Designing a minibinder against a polysaccharide deacetylase

How does a small helical protein grip a surface where greasy side chains lie among charged ones and exposed backbone? Covering nonpolar atoms is generally favorable, but a polar group that gives up its water needs a new partner. That is the problem at this site on a polysaccharide deacetylase from Lactobacillales.

Target sequence: MRYFLPTAWHVTSQISPGKHVALTFDDGPNPNTTPQVLQILAQAQIHATFFMVGRNVTTYPQLARRVAQAGHEIGNHTYDHPQLSNLTATQVDQELTMTDVAIYQATGTWPRLMRPPYGSIDQTSVAIAGRPIIQWTVDSEDWKSQNAAMILRMIQQTTTPGAIILLHDIQPVTVAALPNIISYLQAQGYQFVTIDDLIAQPLFSQWQYFGLGDQRSY

Starting binder: MIDLTEAELDELFEKYGSRLLERWSAASPESGRLARDVLAVYPSLTHEQRAAFVERIKHFDEAFSR

Predicted complex (target, then binder):
Amino acid sequence: MRYFLPTAWHVTSQISPGKHVALTFDDGPNPNTTPQVLQILAQAQIHATFFMVGRNVTTYPQLARRVAQAGHEIGNHTYDHPQLSNLTATQVDQELTMTDVAIYQATGTWPRLMRPPYGSIDQTSVAIAGRPIIQWTVDSEDWKSQNAAMILRMIQQTTTPGAIILLHDIQPVTVAALPNIISYLQAQGYQFVTIDDLIAQPLFSQWQYFGLGDQRSY
Amino acid sequence: MIDLTEAELDELFEKYGSRLLERWSAASPESGRLARDVLAVYPSLTHEQRAAFVERIKHFDEAFSR
């Protein structure tokens, strides 16, 4: 896997065709809900990005493989979902490396991206991760509200072109909301893409990406 | 890394893999056992994956040695 240089290829062009968003799902795979998310995405003919917890991949490797085989992008969400700033450098390395291996063993794919639990990452952990860090533009608050209508309303109120949308495929309420989220965004003219296709330029290691045009070095 | 030969990657893997094992073992015996499990996947990786794995463990070693 190749990391992009930290300074080179910023594309400042405004030649972007149409409205794009990336749906992203944290914390999976889950044997009850992840298959339902996959079915909804397949019916809509869209691809998304899944940031998986290594322990869950180890427990359900066939399900992680199904996600990859469906054409979705898979990223590293640590092994045990800790807040990385509370860990030693060795523990951060363990969390990321064990998860890379778990995803590889399940899917044959070495993950290029990661998202830190709780969006929480410090300078030391960014250096150790050594890859692009994916944050979000839109927090659906799905696990907090536990209400499909409130989830949809958050999407309606906060989504802009180039948004990275945070959802959790382990939540039944997210499954319930997802068809209406997709229908709403399609009606607004959005196209759904993976993170790599959303940014459409080299992703730099040690940079955090909050959406198209919103990248921050630490 | 991807432009290195298999032999060159294997040499770097032996160097940085042993340093990873040393660091994880120093944290606890359980971490040392986990290090062995993680390192054991290396022979099954493709050339490109081996290059990425070596680059990652080398990168950590350089960042940690400060």
């Amino acid at each position: 896997m190749r990391y992009f240089l930290p300074t080179a290829w910023h594309v400042t062009s405004q030649i972007s065709p149409g409205k794009h968003v990336a749906l992203t799902f944290d914390d999976g795979p889950n044997p009850n809900t992840t298959p339902q998310v996959l079915q909804i995405l397949a019916q809509a003919q869209i691809h998304a990005t899944f940031f998986m917890v290594g322990r869950n991949v180890t427990t359900y490797p066939q399900l992680a493989r199904r996600v990859a085989q469906a054409g979705h992008e898979i990223g590293n969400h640590t092994y045990d979902h800790p807040q990385l700033s509370n860990l030693t450098a060795t523990q951060v390395d363990q969390e990321l490396t064990m998860t890379d291996v778990a995803i590889y063993q399940a899917t044959g794919t070495w993950p290029r991206l990661m998202r830190p639990p709780y969006g929480s990452i410090d300078q030391t952990s960014v250096a150790i991760a050594g890859r692009p860090i994916i944050q979000w533009t839109v927090d659906s608050e799905d696990w907090k509200s536990q209400n499909a209508a409130m989830i949809l309303r958050m999407i309606q109120q906060t989504t802009t072109p180039g948004a990275i949308i945070l959802l959790h495929d382990i939540q039944p309420v997210t499954v319930a909301a997802l068809p209406n989220i997709i229908s709403y965004l399609q009606a607004q003219g959005y196209q759904f893409v993976t993170i790599d296709d959303l940014i459409a330029q080299p992703l730099f290691s040690q940079w955090q990406y909050f959406g198209l045009g919103d990248q921050r070095s630490y | 890394m991807i432009d290195l030969t298999e032999a060159e990657l294997d040499e770097l893997f032996e160097k940085y893999g042993s340093r990873l094992l040393e660091r994880w073992s120093a944290a606890s015996p359980e971490s040392g056992r986990l290090a062995r499990d993680v390192l054991a996947v290396y022979p099954s990786l493709t050339h490109e994956q081996r290059a990425a794995f070596v680059e990652r463990i080398k990168h950590f070693d350089e960042a940690f040695s400060r």

Every structure and change in binding here comes from computation, not measurement. Each round mutates the running best, initially the starting binder. Residues discussed with numbers up to 66 are the binder's, and higher numbers are the target's.

1. Does valine in place of Arg56, with arginine in place of His59, help or hurt? It is predicted to hurt badly. From helix 3, Arg56 forms salt bridges with the target's Asp93 and Asp100 and hydrogen bonds to Thr97 and the backbone of Ile128 and Ala129, while His59 bonds to the backbone of Ala127. The variant cannot be placed reliably. Losing this network is a plausible cause, though neither mutation is isolated.

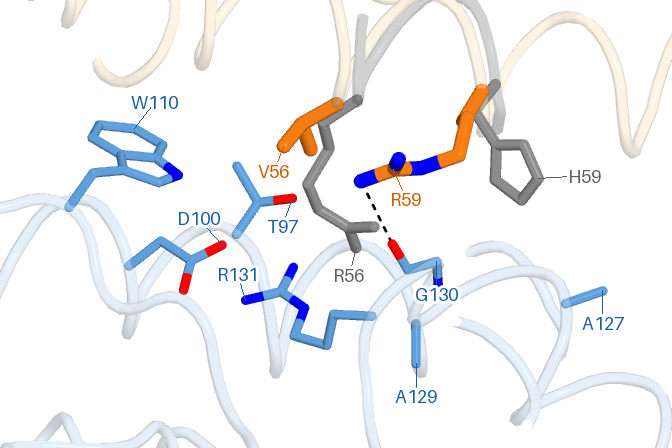
Valine in place of Arg56 and arginine in place of His59, with old side chains gray, new ones orange, and target residues including Asp100 and Ala127 blue. These views use one predicted model apiece and draw its polar contacts as dashes; the discussion ignores those that don't recur across predictions.

2. Could asparagine in place of Trp24, with valine in place of Leu45, weaken the interaction? Yes, a large loss is predicted. Trp24, in helix 1, lies across the target's Asp93, Gln94, Thr97 and Met98 and hydrogen bonds to Asp93. Leu45, in a loop, meets Tyr104 and Trp110. No dependable bound arrangement emerges, perhaps because the smaller side chains cover too little.

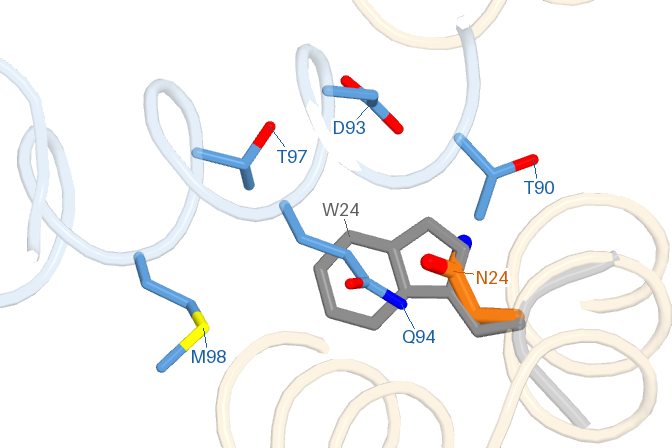
Asparagine in place of Trp24, overlaid on the earlier pose beside the target's Asp93, Gln94, Thr97 and Met98.

3. Can you tell me whether valine in place of Phe60 damages the interface? No, predicted binding benefits, and this becomes the running best. In helix 3, valine keeps the ring's contacts with the target's Asp93 and Ile128 but gives up Ala89. His59 now reaches Gly130 and Phe64 reaches Thr90, suggesting that less bulk lets the neighbors settle.

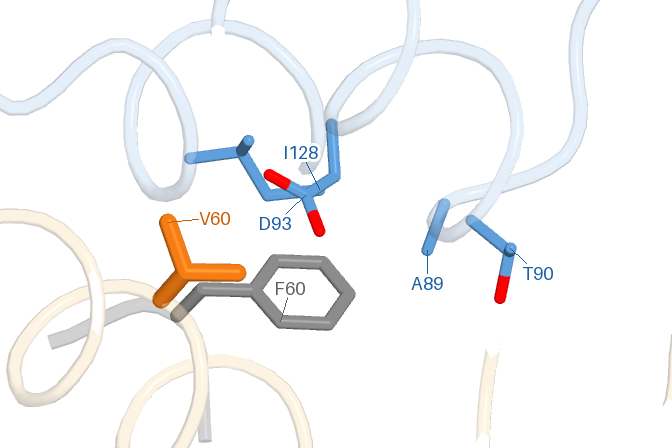
Valine in place of Phe60, with the target's Ala89, Thr90, Asp93 and Ile128.

4. What is the expected effect of histidine in place of Leu20 and tryptophan in place of Arg56? Binding is expected to diminish sharply. Position 20, in helix 1, only grazes the target either way. Tryptophan rests against Leu96, Ile128, Ala129 and Arg131 and bonds to Thr97, but lacks arginine's Asp100 salt bridge and backbone bonds. Added packing may be poor compensation.

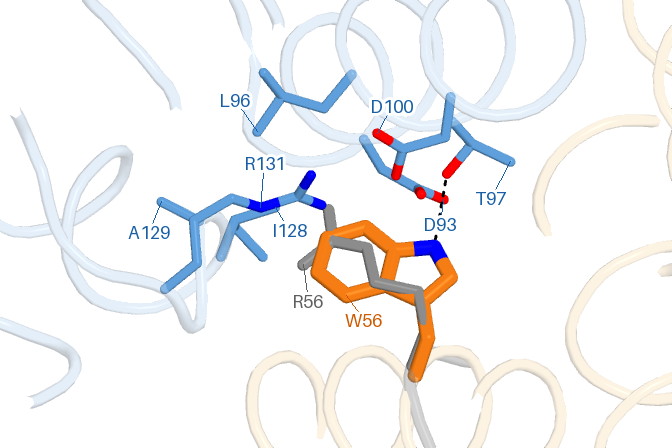
Tryptophan in place of Arg56, with the target's Leu96, Thr97, Asp100, Ile128 and Arg131.

5. Does valine in place of Ser44, with asparagine in place of Arg56, help or hurt? It hurts predicted binding greatly. Position 44, in helix 2, merely brushes the target's Tyr104 before and after. Asparagine hardly reaches Thr97, Ala129 and Arg131, so it is probably too short, besides being uncharged, to stand in for arginine.

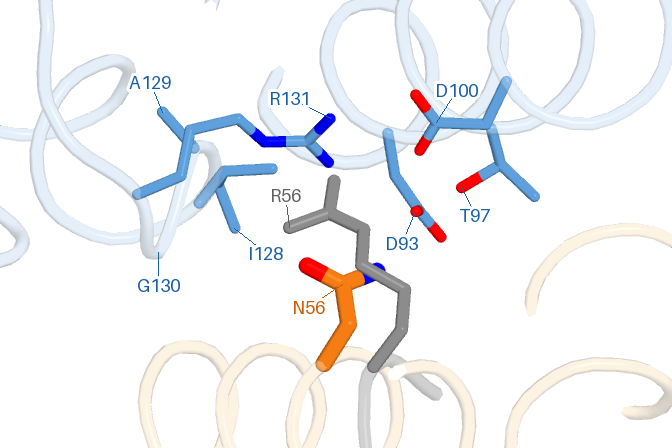
Asparagine in place of Arg56, with the target's Thr97, Asp100, Ala129 and Arg131.

6. Could histidine in place of Trp24 weaken the interaction? Yes, it is expected to weaken it severely, and the binder's placement becomes uncertain. Histidine can donate a hydrogen bond, but its small ring presumably cannot span the target helix from Asp93 to Met98 as tryptophan does.

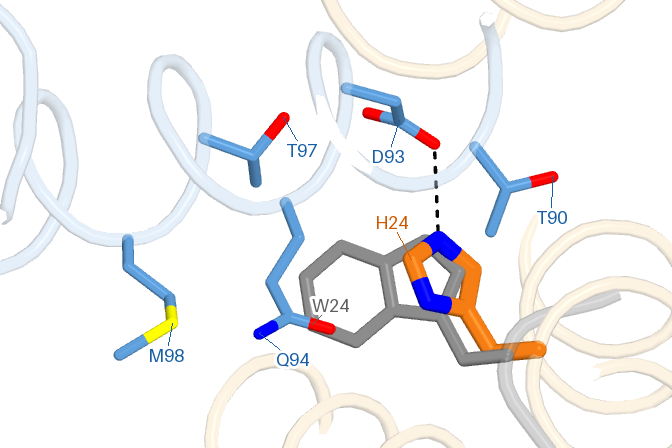
Histidine in place of Trp24, with the target's Asp93, Gln94, Thr97 and Met98.

7. Would you say leucine in place of Phe53 damages the interface? No, predicted binding holds, though the mutation is not kept. Either side chain leans from helix 3 onto the target's Trp110, and the binder's Ala52 joins in beside leucine. Nonpolar contact seems sufficient here, even without a ring.

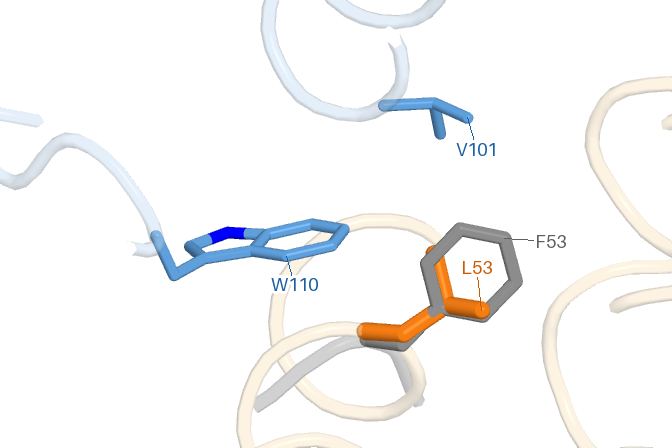
Leucine in place of Phe53, with the target's Val101 and Trp110.

8. Briefly, what should serine in place of Trp24 do? It is expected to diminish binding greatly. There is no trustworthy complex to inspect, but a hydroxyl on so short a side chain is unlikely to replace tryptophan's broad cover of the target helix.

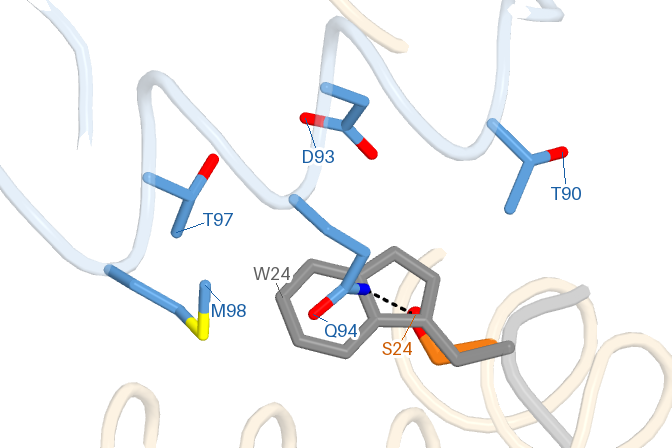
Serine in place of Trp24, with the target's Asp93, Gln94, Thr97 and Met98.

9. Does tyrosine in place of Trp24 help or hurt? It hurts, by a wide predicted margin. Tyrosine retains the hydrogen bond to the target's Asp93 and touches Thr90, Asp93 and Gln94, but leaves Thr97 and Met98. Apparently the shape of the double ring matters beyond the bond it donates.

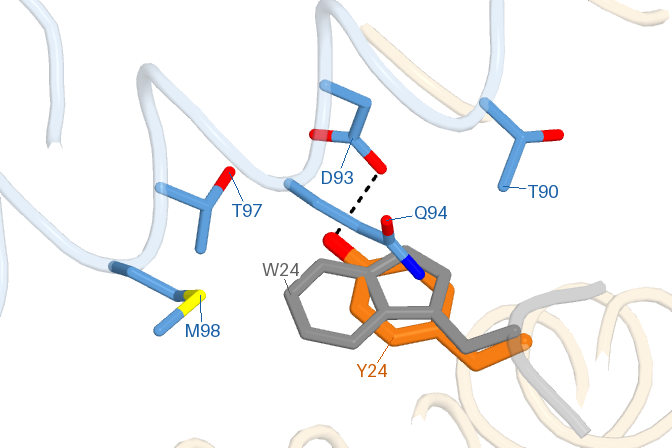
Tyrosine in place of Trp24, with the target's Thr90, Asp93, Gln94, Thr97 and Met98.

10. Could phenylalanine in place of Val38 weaken the interaction? Yes, modelled binding falls steeply. Valine, in helix 2, fits against the target's Met98 and Val101. The ring meets Thr97 and Val101 instead, and the binder's Gln49 loses its bond to the Gly108 backbone. The extra bulk may push the binder out of register.

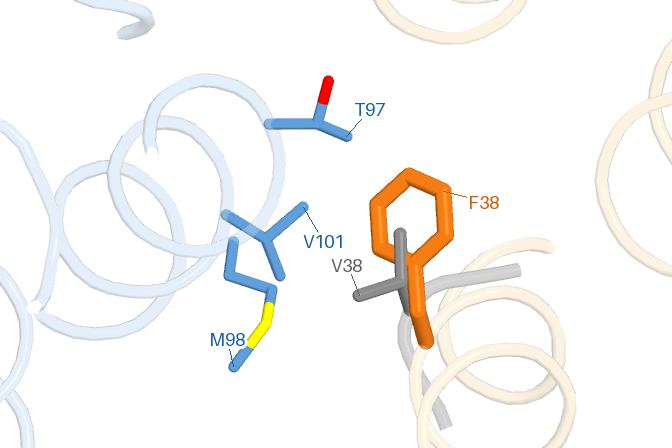
Phenylalanine in place of Val38, with the target's Thr97, Met98 and Val101.

11. Can you tell whether proline in place of Thr46 damages the interface? No, binding is predicted to benefit, and proline joins the running best. Threonine has no lasting target contact, and proline only skims Tyr104. Gln49 trades its Gly108 bond for one to Trp110, while Val41 loses Val101. These contacts do not clearly explain the gain; proline may stiffen the loop before helix 3.

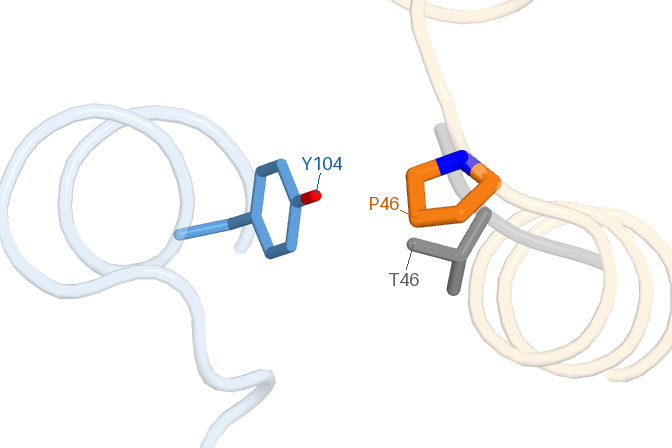
Proline in place of Thr46, with the target's Tyr104.

12. What do you expect from phenylalanine in place of His59 and leucine in place of Ala63? Computed binding diminishes. Phenylalanine contacts the target's Ala127, Ile128 and Gly130 but cannot make histidine's bond to the Ala127 backbone. Leucine, like alanine, touches Ala127 and Ile128. Although Arg56 regains its Asp93 salt bridge, contacts with Val101 and Trp110 are lost elsewhere, so the pair may shift the binder.

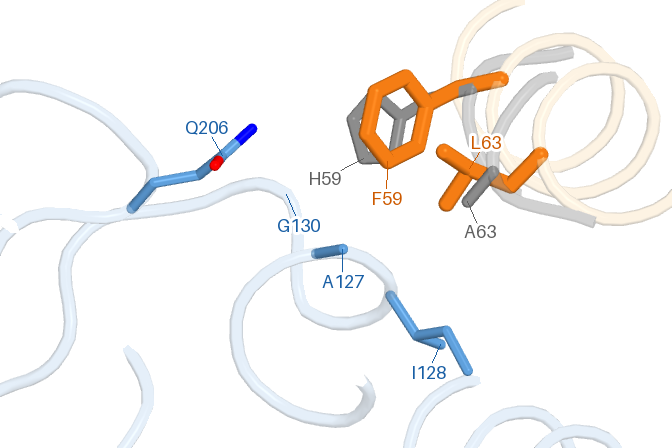
Phenylalanine in place of His59 and leucine in place of Ala63, with the target's Ala127, Ile128 and Gly130.

13. Does leucine in place of Phe64 help or hurt? Neither, by prediction, so phenylalanine stays. Near the end of helix 3, leucine exchanges the target's Ala89 and Thr90 for Ile128, which Val60 also contacts in this variant. One patch seems about as useful as the other.

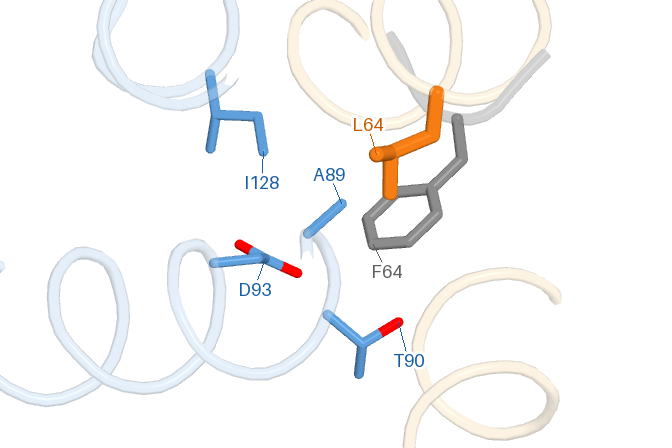
Leucine in place of Phe64, with the target's Ala89, Thr90 and Ile128.

14. Could glycine in place of Gln49, with valine in place of Ala63, weaken the interaction? Unlikely; they are predicted to strengthen it, and both carry forward. Glutamine's packing against the target's Tyr104 and bond to Trp110 give way to a bond from glycine's backbone to Tyr104. Valine keeps Ala127 but drops Ile128. Elsewhere, Trp24 trades Thr97 for Thr90, Val41 regains Val101, Val38 loses Met98, and Ala52 replaces Leu45 against Trp110. Helix 3 may sit closer, but neither mutation can be credited alone.

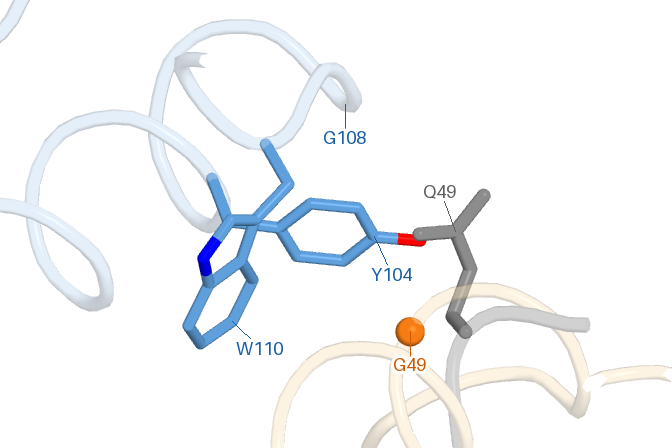
Glycine in place of Gln49, with the target's Tyr104, Gly108 and Trp110.

15. A short answer, please: what should tyrosine in place of Ala52 do? It is expected to have essentially no effect, and alanine stays. Both touch the target's Trp110 from helix 3. Although Val38 recovers Met98, the larger side chain finds no new partner, which may be why it adds little.

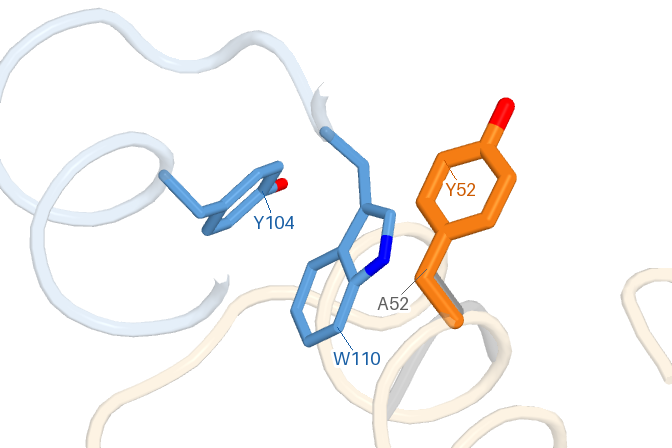
Tyrosine in place of Ala52, with the target's Tyr104 and Trp110.

The best design overall comes from round 14 and carries Pro46, Gly49, Val60 and Val63. Its interface is confidently modelled, and its predicted binding is far better than the starting binder's.

Final binder: MIDLTEAELDELFEKYGSRLLERWSAASPESGRLARDVLAVYPSLPHEGRAAFVERIKHVDEVFSR

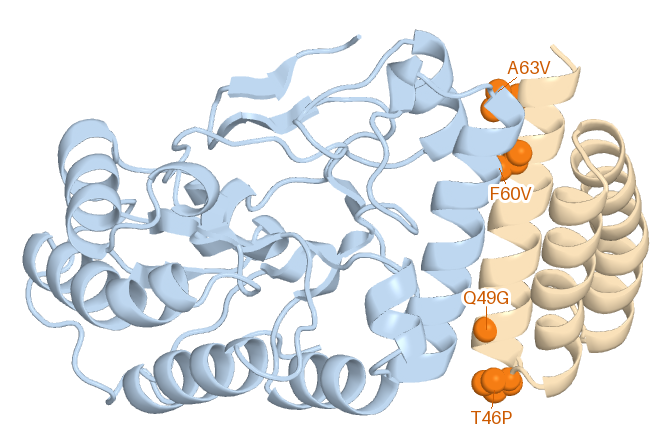
The final complex, with the target pale blue, the binder pale orange, and side chains that differ from the start as orange spheres.

So what does this target want? The predictions favor tryptophan at binder position 24, covering the target helix and bonding to Asp93. They also appear to favor arginine at 56, reaching both aspartates and the backbone of Ile128 and Ala129, and histidine at 59, bonding to Ala127, although these two are only mutated in pairs. They prefer compact valines at 38 and 60, proline at 46, and glycine at 49 together with valine at 63. Phenylalanine or leucine serves at 53 and 64, and alanine or tyrosine at 52. They argue against shrinking Trp24, placing phenylalanine at 38 or 60, and trading the polar network of helix 3 for nonpolar bulk.